Target, a GCN5 family acetyltransferase from unclassified Marinomonas (possibly one domain of it): MEIRKITEIRSDVQHLLNESDLYMQALYPDESNHMETQSTLLNDSTDLIGIFLEDELAAIGAVKRFKSKDSYGEIKRIYVPEKQRGKGLSKVIMSHLHQFLIQDGIPIARLETGIYQPEAIGLYKSLGYRECEPFGEYQLDPLSIFMVKTLTK

Starting binder, a 64-residue minibinder: SAKEEYKKAMRELMALYMEFSEIAEEAAENGDEEGLEEAEEILEMISELIDEMFLFFRKYLANQ

Co-folded model of the target and the binder:
């Protein structure tokens, strides 16, 4: 298992991003999808990482930093394709992203997910996340769930 | 449409998953080990069906 920062959107990364978008399209009305452009995934405030198993990209995830009086990192784009599930890859991704925030002195991780993703919600709860109010530019949305975790160490 | 019926069926599976997740949480809080194990087996079955449903969407519905 190898963890790499992704600095260029190559075809394997592009494929997982597209599959992630398809998964959201399978669950939600089109007007409810919050899409982030690929250029913002590579900006200076964002770390995009991948897990590689025998040189095959197996999972991705990102964290975007919001530096203000109350700094936080937003976890985004967590995706593990069906054939790679059951290996704990989401937990490994989350652990690395949390460490990036801790190393930058940012003690809060936040995320937005949807009511039709109970497996993801269960994962985040198991990692110590709890529901919170919308943050940043997010508005109330009956299909959205917002969660927060205070990072230690 | 076929897409809308698919989304409705998928959301119903997600609602079942959430329901049994809550049952599992309650069983764990109450020390009901049999109830927890049963709920976790059901969650695994629902998860496998969700995966199969997404593969169906990707193969047959996404390119409409």
């Amino acid at each position: 298992m190898e963890i790499r920062k992704i600095t260029e959107i190559r075809s394997d990364v592009q494929h997982l991003l597209n599959e992630s978008d398809l998964y959201m399209q399978a669950l939600y009305p089109d007007e409810s999808n919050h899409m982030e452009t690929q250029s913002t995934l590579l900006n200076d405030s964002t770390d995009l990482i991948g897990i590689f198993l025998e040189d095959e990209l197996a999972a991705i995830g990102a964290v975007k930093r919001f530096k203000s009086k109350d700094s936080y990192g937003e976890i985004k784009r967590i995706y593990v394709p069906e054939k790679q599930r059951g290996k704990g890859l989401s937990k490994v991704i989350m652990s690395h992203l949390h460490q990036f925030l801790i190393q930058d002195g940012i003690p809060i991780a936040r995320l937005e997910t949807g009511i039709y993703q109970p497996e993801a919600i269960g994962l985040y709860k198991s990692l110590g996340y709890r529901e919170c109010e919308p943050f940043g530019e997010y508005q109330l949305d009956p299909l959205s769930i917002f969660m927060v975790k205070t990072l230690t160490k | 449409s076929a897409k809308e019926e698919y989304k409705k069926a998928m959301r119903e599976l997600m609602a079942l998953y959430m329901e049994f997740s809550e049952i599992a949480e309650e069983a764990a809080e109450n020390g009901d080990e049999e109830g927890l194990e049963e709920a976790e087996e059901i969650l695994e079955m629902i998860s496998e069906l969700i995966d199969e449903m997404f593969l169906f969407f990707r193969k047959y519905l996404a390119n409409q």

Enzymes of this family transfer an acetyl group from acetyl-CoA to their substrates. The binder laid two helices against a surface built from the target's helical residues E19, L22, Y23, Q25, A26, L27, D30, E82, P118 and E119, and its loop residues Y28, P29, Y79, R85 and Y116. The site mixed greasy and aromatic patches with several acids and one nearby arginine.

In the starting design, helix 1 of the binder presented Y6, K7, M10, R11, M14, Y17 and M18, spaced so that they shared one face. K7 and R11 hydrogen-bonded to the target's backbone, while the others packed against side chains. From helix 2, S47, D51, F54, L55, F57 and R58 made contact, with salt bridges from D51 to the target's R85 and from R58 to its E19.

The structures are computed models, and every effect on binding described here is likewise a calculated estimate, not a laboratory measurement. Each step tried one substitution on the current lead, which was replaced only when the variant was predicted to do better.

## Step 1: M to E at position 14

M14 sat midway along helix 1, where it packed on the target's L27, Y116 and P118. The substitution exchanged a flexible, nonpolar side chain for an acidic one.

With M to E at position 14, the overall complex was predicted to be far more loosely bound, and the starting design remained the current lead. The model gave no reliable placement for the variant, so its new contacts are unknown. A likely reason is that a negative charge was poorly suited to such a largely nonpolar pocket.

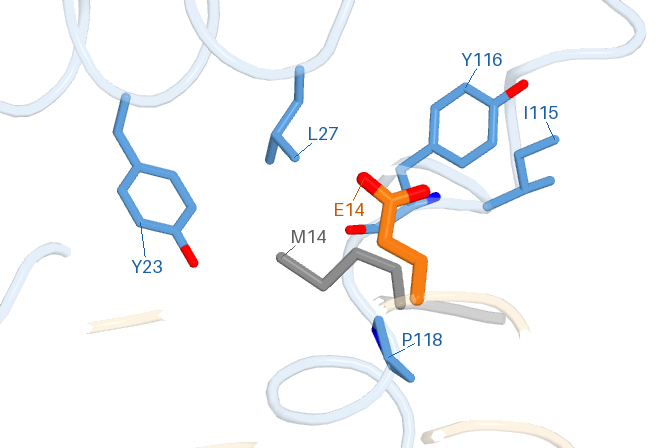
M to E at position 14, laid onto the earlier pose, with the old side chain in gray, the new one in orange and the target's Y23, L27, I115, Y116 and P118 in blue. These views use one predicted model apiece and draw its polar contacts as dashes; only those that persist from model to model count as bonds in the text.

## Step 2: F to Y at position 57

F57, on helix 2, packed on the target's Q25 and A26. Tyrosine kept the aromatic ring and added a hydroxyl group.

Note: F to Y at position 57 was expected to weaken the complex with the target, so the current lead stayed as it was. The interface could not be modelled with confidence, leaving the fate of the contacts open. The added polar group may have been unwelcome where the plain ring had packed.

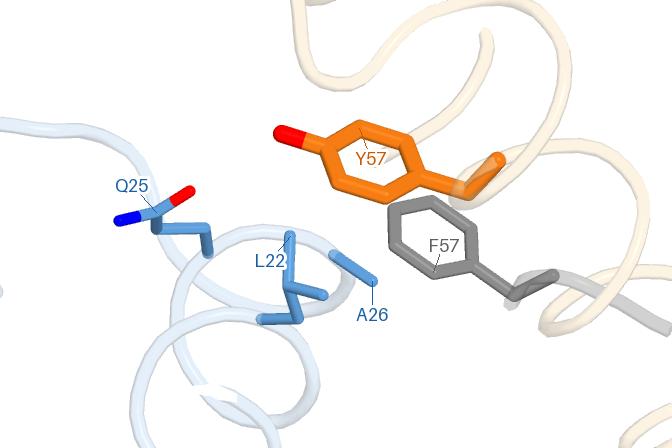
F to Y at position 57, beside the target's L22, Q25 and A26.

## Step 3: M to A at position 18

M18 lay towards the end of the binding face of helix 1 and packed on the target's P118. Alanine cut the side chain back to a single methyl group.

The interaction made by the M to A variant was predicted to gain strength over the current lead, and A18 was carried forward. The small side chain still packed on P118. That unchanged contact does not explain the gain, though alanine's smaller size may have eased the fit.

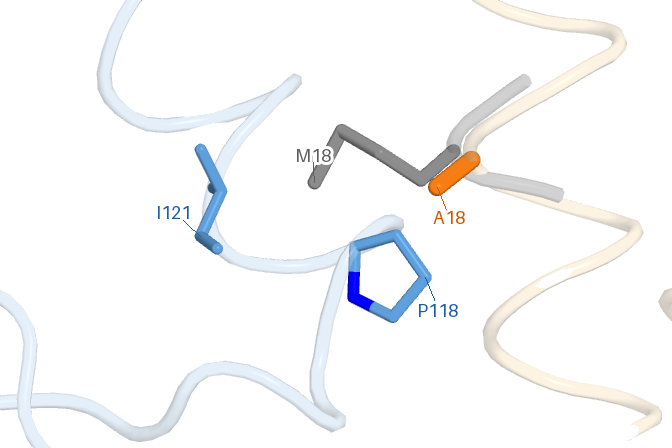
M to A at position 18, with the target's P118 and I121.

## Step 4: Y to L at position 17

Y17, next to A18 on helix 1, packed on the target's P118 and E119. Leucine was nonpolar too, but smaller and without a ring or hydroxyl.

Carrying Y to L at position 17, the complex with the target appeared far less stable than the current lead in the prediction, and Y17 was kept. No dependable pose emerged to show what L17 touched. The loss of the broad aromatic side chain is a plausible cause.

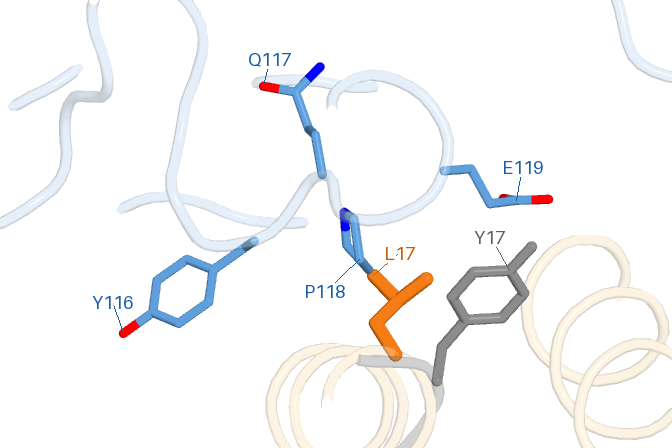
Y to L at position 17, laid onto the earlier pose, near the target's Y116, Q117, P118 and E119.

## Step 5: Y to N at position 6

Y6, near the start of helix 1, packed on the target's A26. Asparagine replaced its large ring with a short, polar amide.

The Y to N variant was predicted to show much weaker binding than the current lead, which did not change. Its binding pose was too uncertain for contacts to be read. Asparagine probably offered too little nonpolar surface to replace the tyrosine's packing.

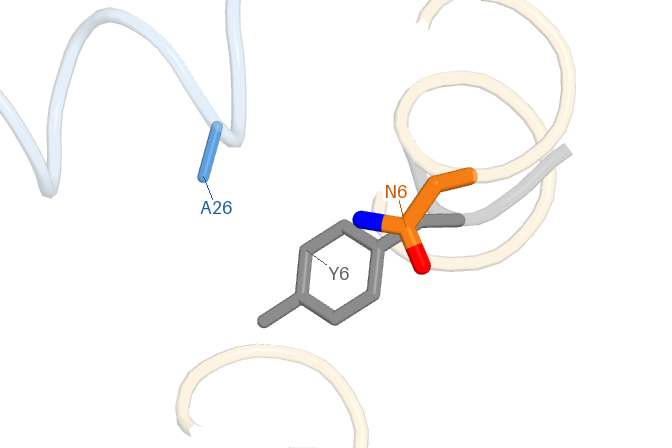
Y to N at position 6, facing the target's A26.

## Step 6: F to R at position 57

Position 57 came up again, with F57 still packing on the target's Q25 and A26. This time the ring gave way to a long, positively charged side chain.

Let's talk about F to R at position 57. It was predicted to hurt binding, and F57 stayed in the current lead. The binder took up a different pose, in which R57 formed a salt bridge with the target's D47 and hydrogen bonds to the backbone of D44 and T46, but also came close to the like-charged K5 and R65. The charge probably did not suit the original nonpolar contact, and the new polar contacts did not make up for the change.

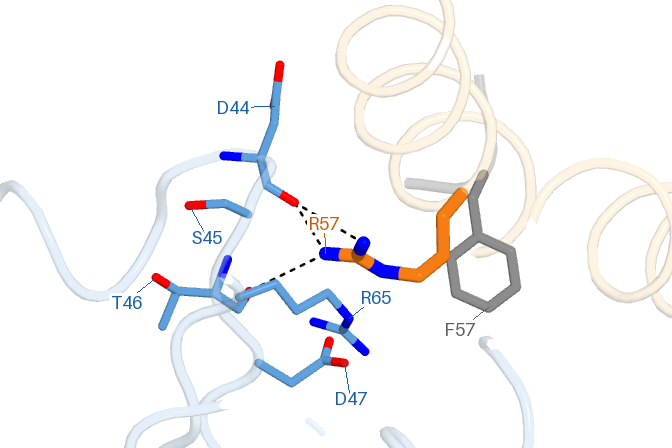
F to R at position 57 in its new pose, with the old binder laid over it and the target's D44, S45, T46, D47 and R65 drawn.

## Step 7: F to L at position 57

The same phenylalanine, packed on the target's Q25 and A26, was next exchanged for leucine, which stayed nonpolar but had no ring.

With F to L at position 57, the overall complex was predicted to be far more loosely bound, so the current lead was retained. The prediction was too unsure of the pose to report contacts for L57. Greasiness alone seemingly was not enough here, and the ring's size and shape may have mattered.

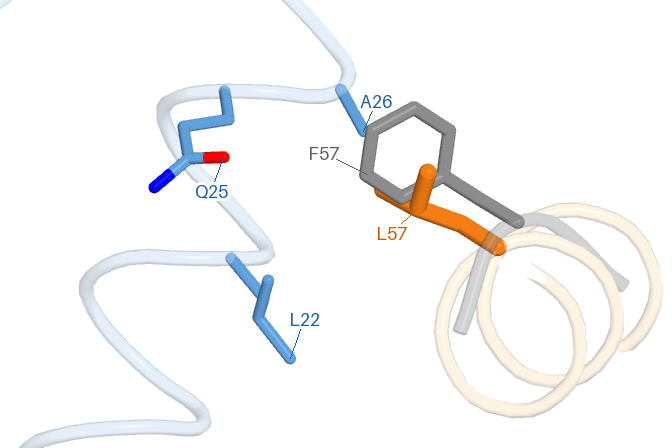
F to L at position 57, laid onto the earlier pose, with the target's L22, Q25 and A26.

## Step 8: Y to M at position 17

Y17 still packed on the target's P118 and E119. Methionine offered a long, flexible, nonpolar side chain in its place.

Note: Y to M at position 17 was expected to weaken the complex with the target by a large margin, and the tyrosine stayed. Again, no trustworthy interface was available for comparison. As with leucine, the missing aromatic ring is a reasonable suspect.

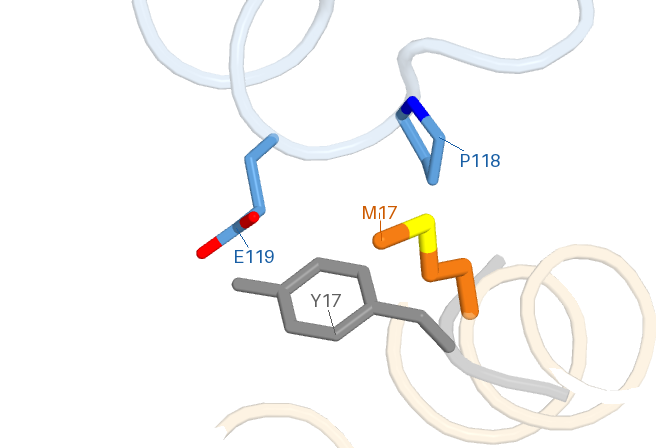
Y to M at position 17, laid onto the earlier pose, next to the target's P118 and E119.

## Step 9: M to I at position 14

M14 packed on the target's L27, Y116 and P118. Isoleucine preserved the nonpolar character but was shorter, stiffer and branched.

The interaction made by the M to I variant was predicted to lose strength against the current lead, which kept M14. I14 still packed on all three target residues, while the binder's Y17 lost its packing on P118. The less flexible side chain may have fitted less well and disturbed its neighbour, though the contacts show only part of the story.

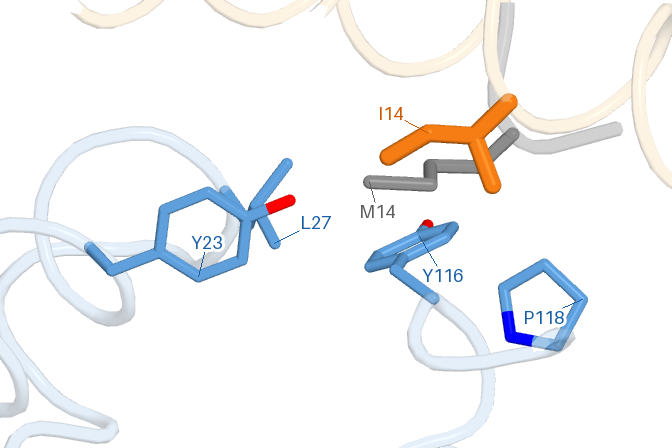
M to I at position 14, among the target's Y23, L27, Y116 and P118.

## Step 10: M to F at position 10

M10, in the middle of the helix 1 face, packed on the target's L27 alone. Phenylalanine brought in a broad aromatic ring.

Carrying M to F at position 10, the complex with the target appeared more stable than the current lead in the prediction, and F10 was carried forward. The ring packed on Y23, A26 and L27, and the binder's K7 also gained packing on A26. The wider nonpolar contact probably accounted for at least part of the gain.

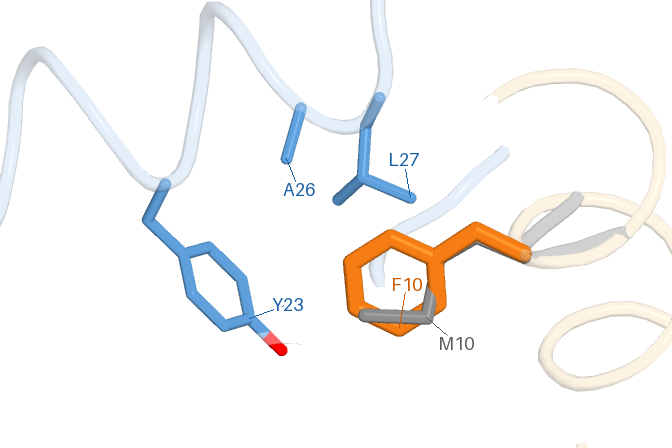
M to F at position 10, against the target's Y23, A26 and L27.

## Step 11: K to Y at position 7

K7 hydrogen-bonded to the backbone of the target's Q25 and Y28 and packed on A26. Tyrosine exchanged its flexible, charged chain for a bulky ring.

The K to Y variant was predicted to show much weaker binding than the current lead, so K7 remained. The variant's pose was not resolved with any confidence. Losing the lysine's positive charge and flexible reach is the likeliest explanation.

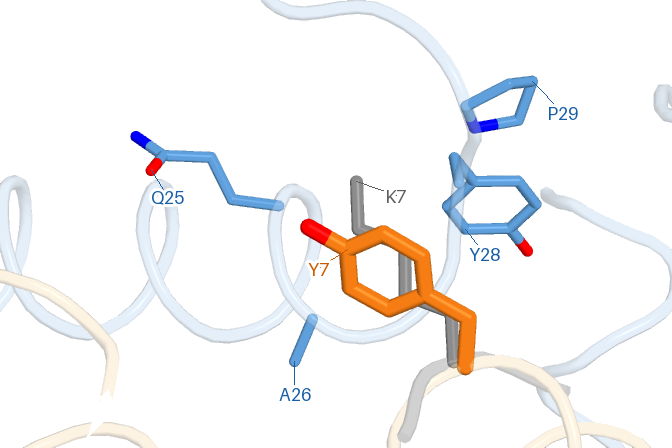
K to Y at position 7, laid onto the earlier pose, with the target's Q25, A26, Y28 and P29.

## Step 12: I to R at position 50

I50, on helix 2, made only slight contact with the target's Y23 and E119. Arginine gave this position greater length and a positive charge.

Let's talk about I to R at position 50. It was predicted to help binding, and R50 joined the current lead. R50 packed on Y23 and formed a salt bridge with E119, despite lying close to the like-charged R85. Two contacts disappeared elsewhere: K7 with A26, and M14 with L27. The new pairing of opposite charges probably outweighed those losses.

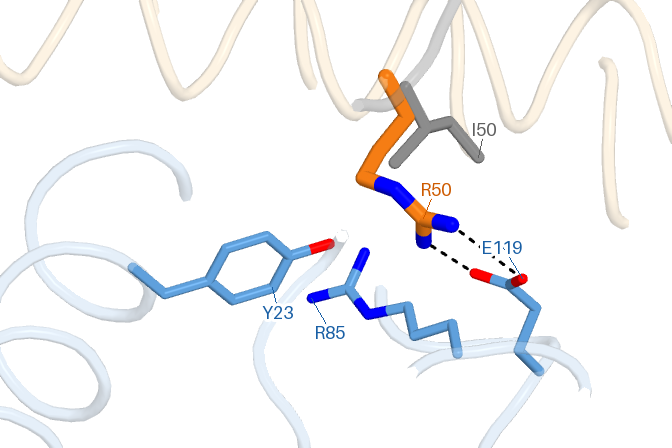
I to R at position 50, with the target's Y23, R85 and E119.

## Step 13: R to H at position 11

R11, on helix 1, hydrogen-bonded to the backbone of the target's L27 and packed on L27 and Y116. Histidine was shorter and less strongly basic.

With R to H at position 11, the overall complex was predicted to be more loosely bound, and R11 was retained. H11 kept the bond to L27's backbone and the packing on Y116, and added a hydrogen bond to Y116, but no longer packed on L27. Elsewhere, K7 lost a salt bridge with D30 and F57 lost its packing on L22. The shorter side chain probably covered less of the surface.

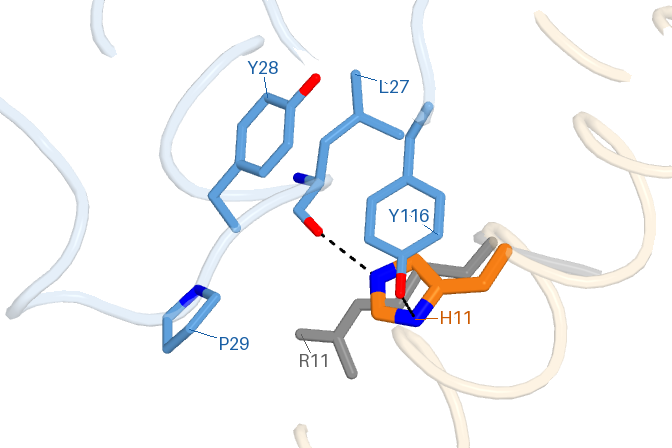
R to H at position 11, near the target's L27, Y28, P29 and Y116.

## Step 14: F to V at position 57

In the current lead, F57 packed on the target's L22, Q25 and A26. Valine left a much smaller nonpolar side chain.

Note: F to V at position 57 was expected to weaken the complex with the target severely, so F57 stayed. V57 kept only a faint contact with A26. Among the neighbours, K7 gained packing on A26 while Y6 lost its own. Valine was probably too small to fill the phenylalanine's place.

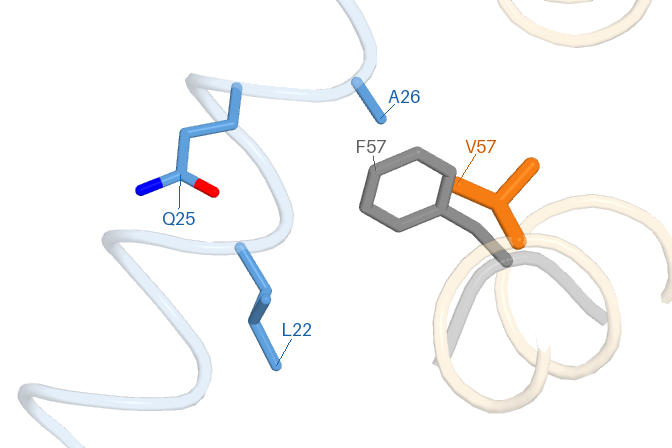
F to V at position 57, with the target's L22, Q25 and A26.

## Step 15: F to L at position 10

F10 packed on the target's Y23, A26 and L27. Leucine was again nonpolar, but smaller and without a ring.

The interaction made by the F to L variant was predicted to lose strength against the current lead, which kept F10. L10 still packed on A26 and L27 but not on Y23. R50 gained a hydrogen bond to Y23 and R58 gained packing on L22, while Y6 lost A26, F57 lost L22 and R58 lost its salt bridge with E82. The smaller side chain's reduced coverage likely contributed.

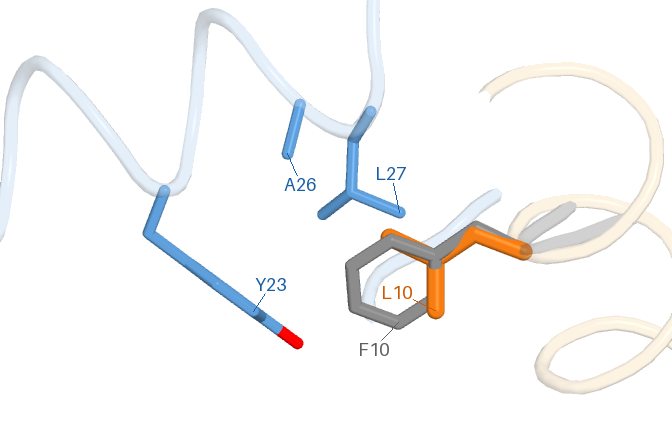
F to L at position 10, beside the target's Y23, A26 and L27.

## Step 16: R to H at position 58

R58, on helix 2, held salt bridges with two of the target's acids, E19 and E82. Histidine was shorter and often uncharged near neutral pH.

Carrying R to H at position 58, the complex with the target appeared less stable than the current lead in the prediction, and the arginine was kept. H58 packed on L22, but both salt bridges were gone. That lost charge pairing is the probable reason.

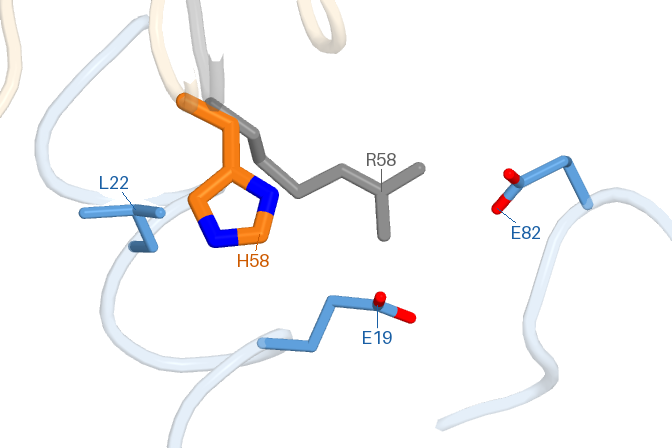
R to H at position 58, with the target's E19, L22 and E82.

## Step 17: R to F at position 50

R50 packed on the target's Y23 and paired with E119, with R85 close by. Phenylalanine replaced the charge with a nonpolar ring.

The R to F variant was predicted to show much weaker binding than the current lead, and R50 stayed. No firm pose was obtained, so any contact made by the ring is unknown. Phenylalanine could not form the salt bridge with E119, which may explain part of the drop.

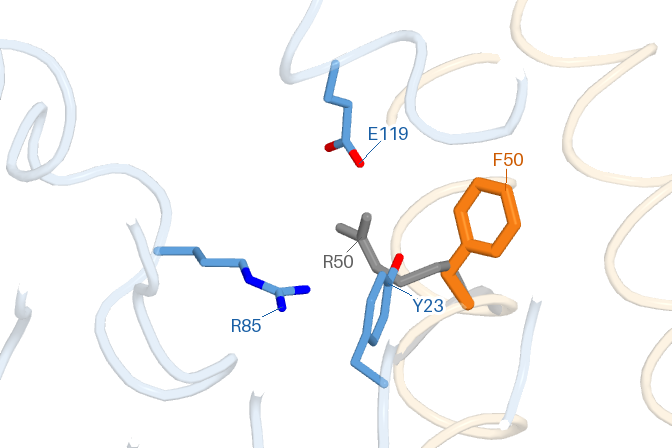
R to F at position 50, laid onto the earlier pose, near the target's Y23, R85 and E119.

## Step 18: F to R at position 10

F10 packed on the target's Y23, A26 and L27. Arginine put a long, charged side chain in place of the ring.

Let's talk about F to R at position 10. It was predicted to hurt binding badly, and F10 was kept. The variant's position on the target remained unclear. A positive charge was probably a poor replacement for a ring in this mostly nonpolar contact.

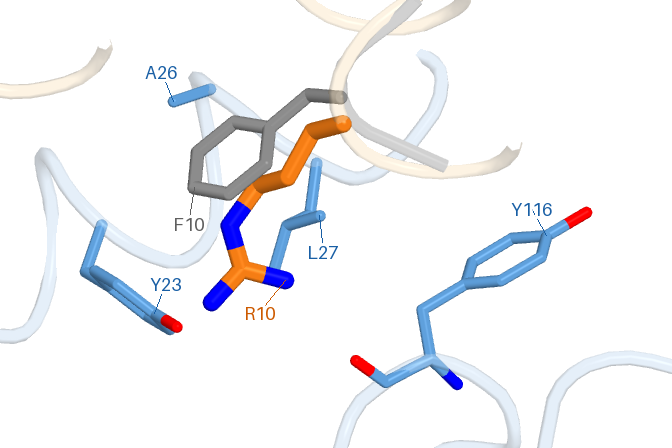
F to R at position 10, laid onto the earlier pose, with the target's Y23, A26, L27 and Y116.

## The final design

The overall best was the lead carrying three substitutions: M to A at position 18, M to F at position 10 and I to R at position 50. It was predicted to bind far better than the starting design, with a confidently modelled interface.

Final binder: SAKEEYKKAFRELMALYAEFSEIAEEAAENGDEEGLEEAEEILEMISELRDEMFLFFRKYLANQ

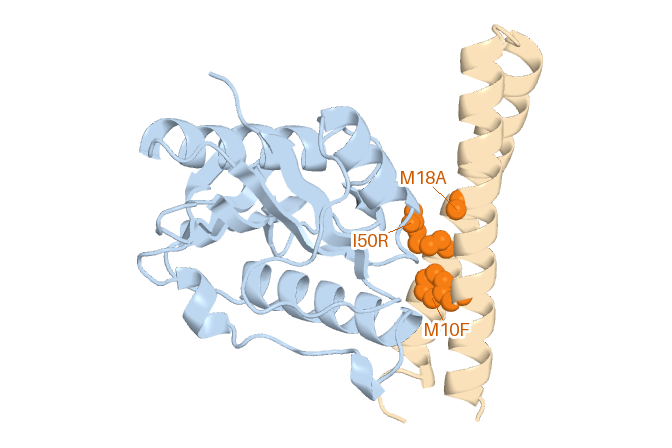
The whole final complex, with the target in pale blue, the binder in pale orange and the side chains that differ from the start as orange spheres.

## What this target wants from a binder

The predictions favored a broad nonpolar ring on helix 1 against the target's Y23, A26 and L27. At position 10, phenylalanine was preferred to methionine, leucine and arginine. Position 57 on helix 2 also favored phenylalanine: tyrosine, arginine, leucine and valine all fared worse, so both polarity and lost ring size looked costly there.

Tyrosine was favored at position 17, by P118 and E119, over leucine and methionine, and at position 6, by A26, over asparagine. At position 14, flexible, nonpolar methionine was preferred to isoleucine and, by a wide margin, to glutamate. Bulk was not always useful, since alanine did better than methionine against P118 at position 18, although that rests on a single comparison.

Around these patches, the predictions favored basic side chains that could reach the target's acids or backbone: lysine at 7 and arginine at 11, 50 and 58. Position 50 favored arginine over both isoleucine and phenylalanine, even with the target's R85 nearby. S47, D51 and F54 also made contacts in the final model, but they were never varied, so their importance remains untested.

The predictions therefore advise against placing charge in the nonpolar contacts at 10, 14 and 57, trimming the rings at 6, 10, 17 and 57, or giving up the basic groups at 7, 11, 50 and 58. Several of the poorest variants had no reliable pose, so the reasons offered for them remain inferences.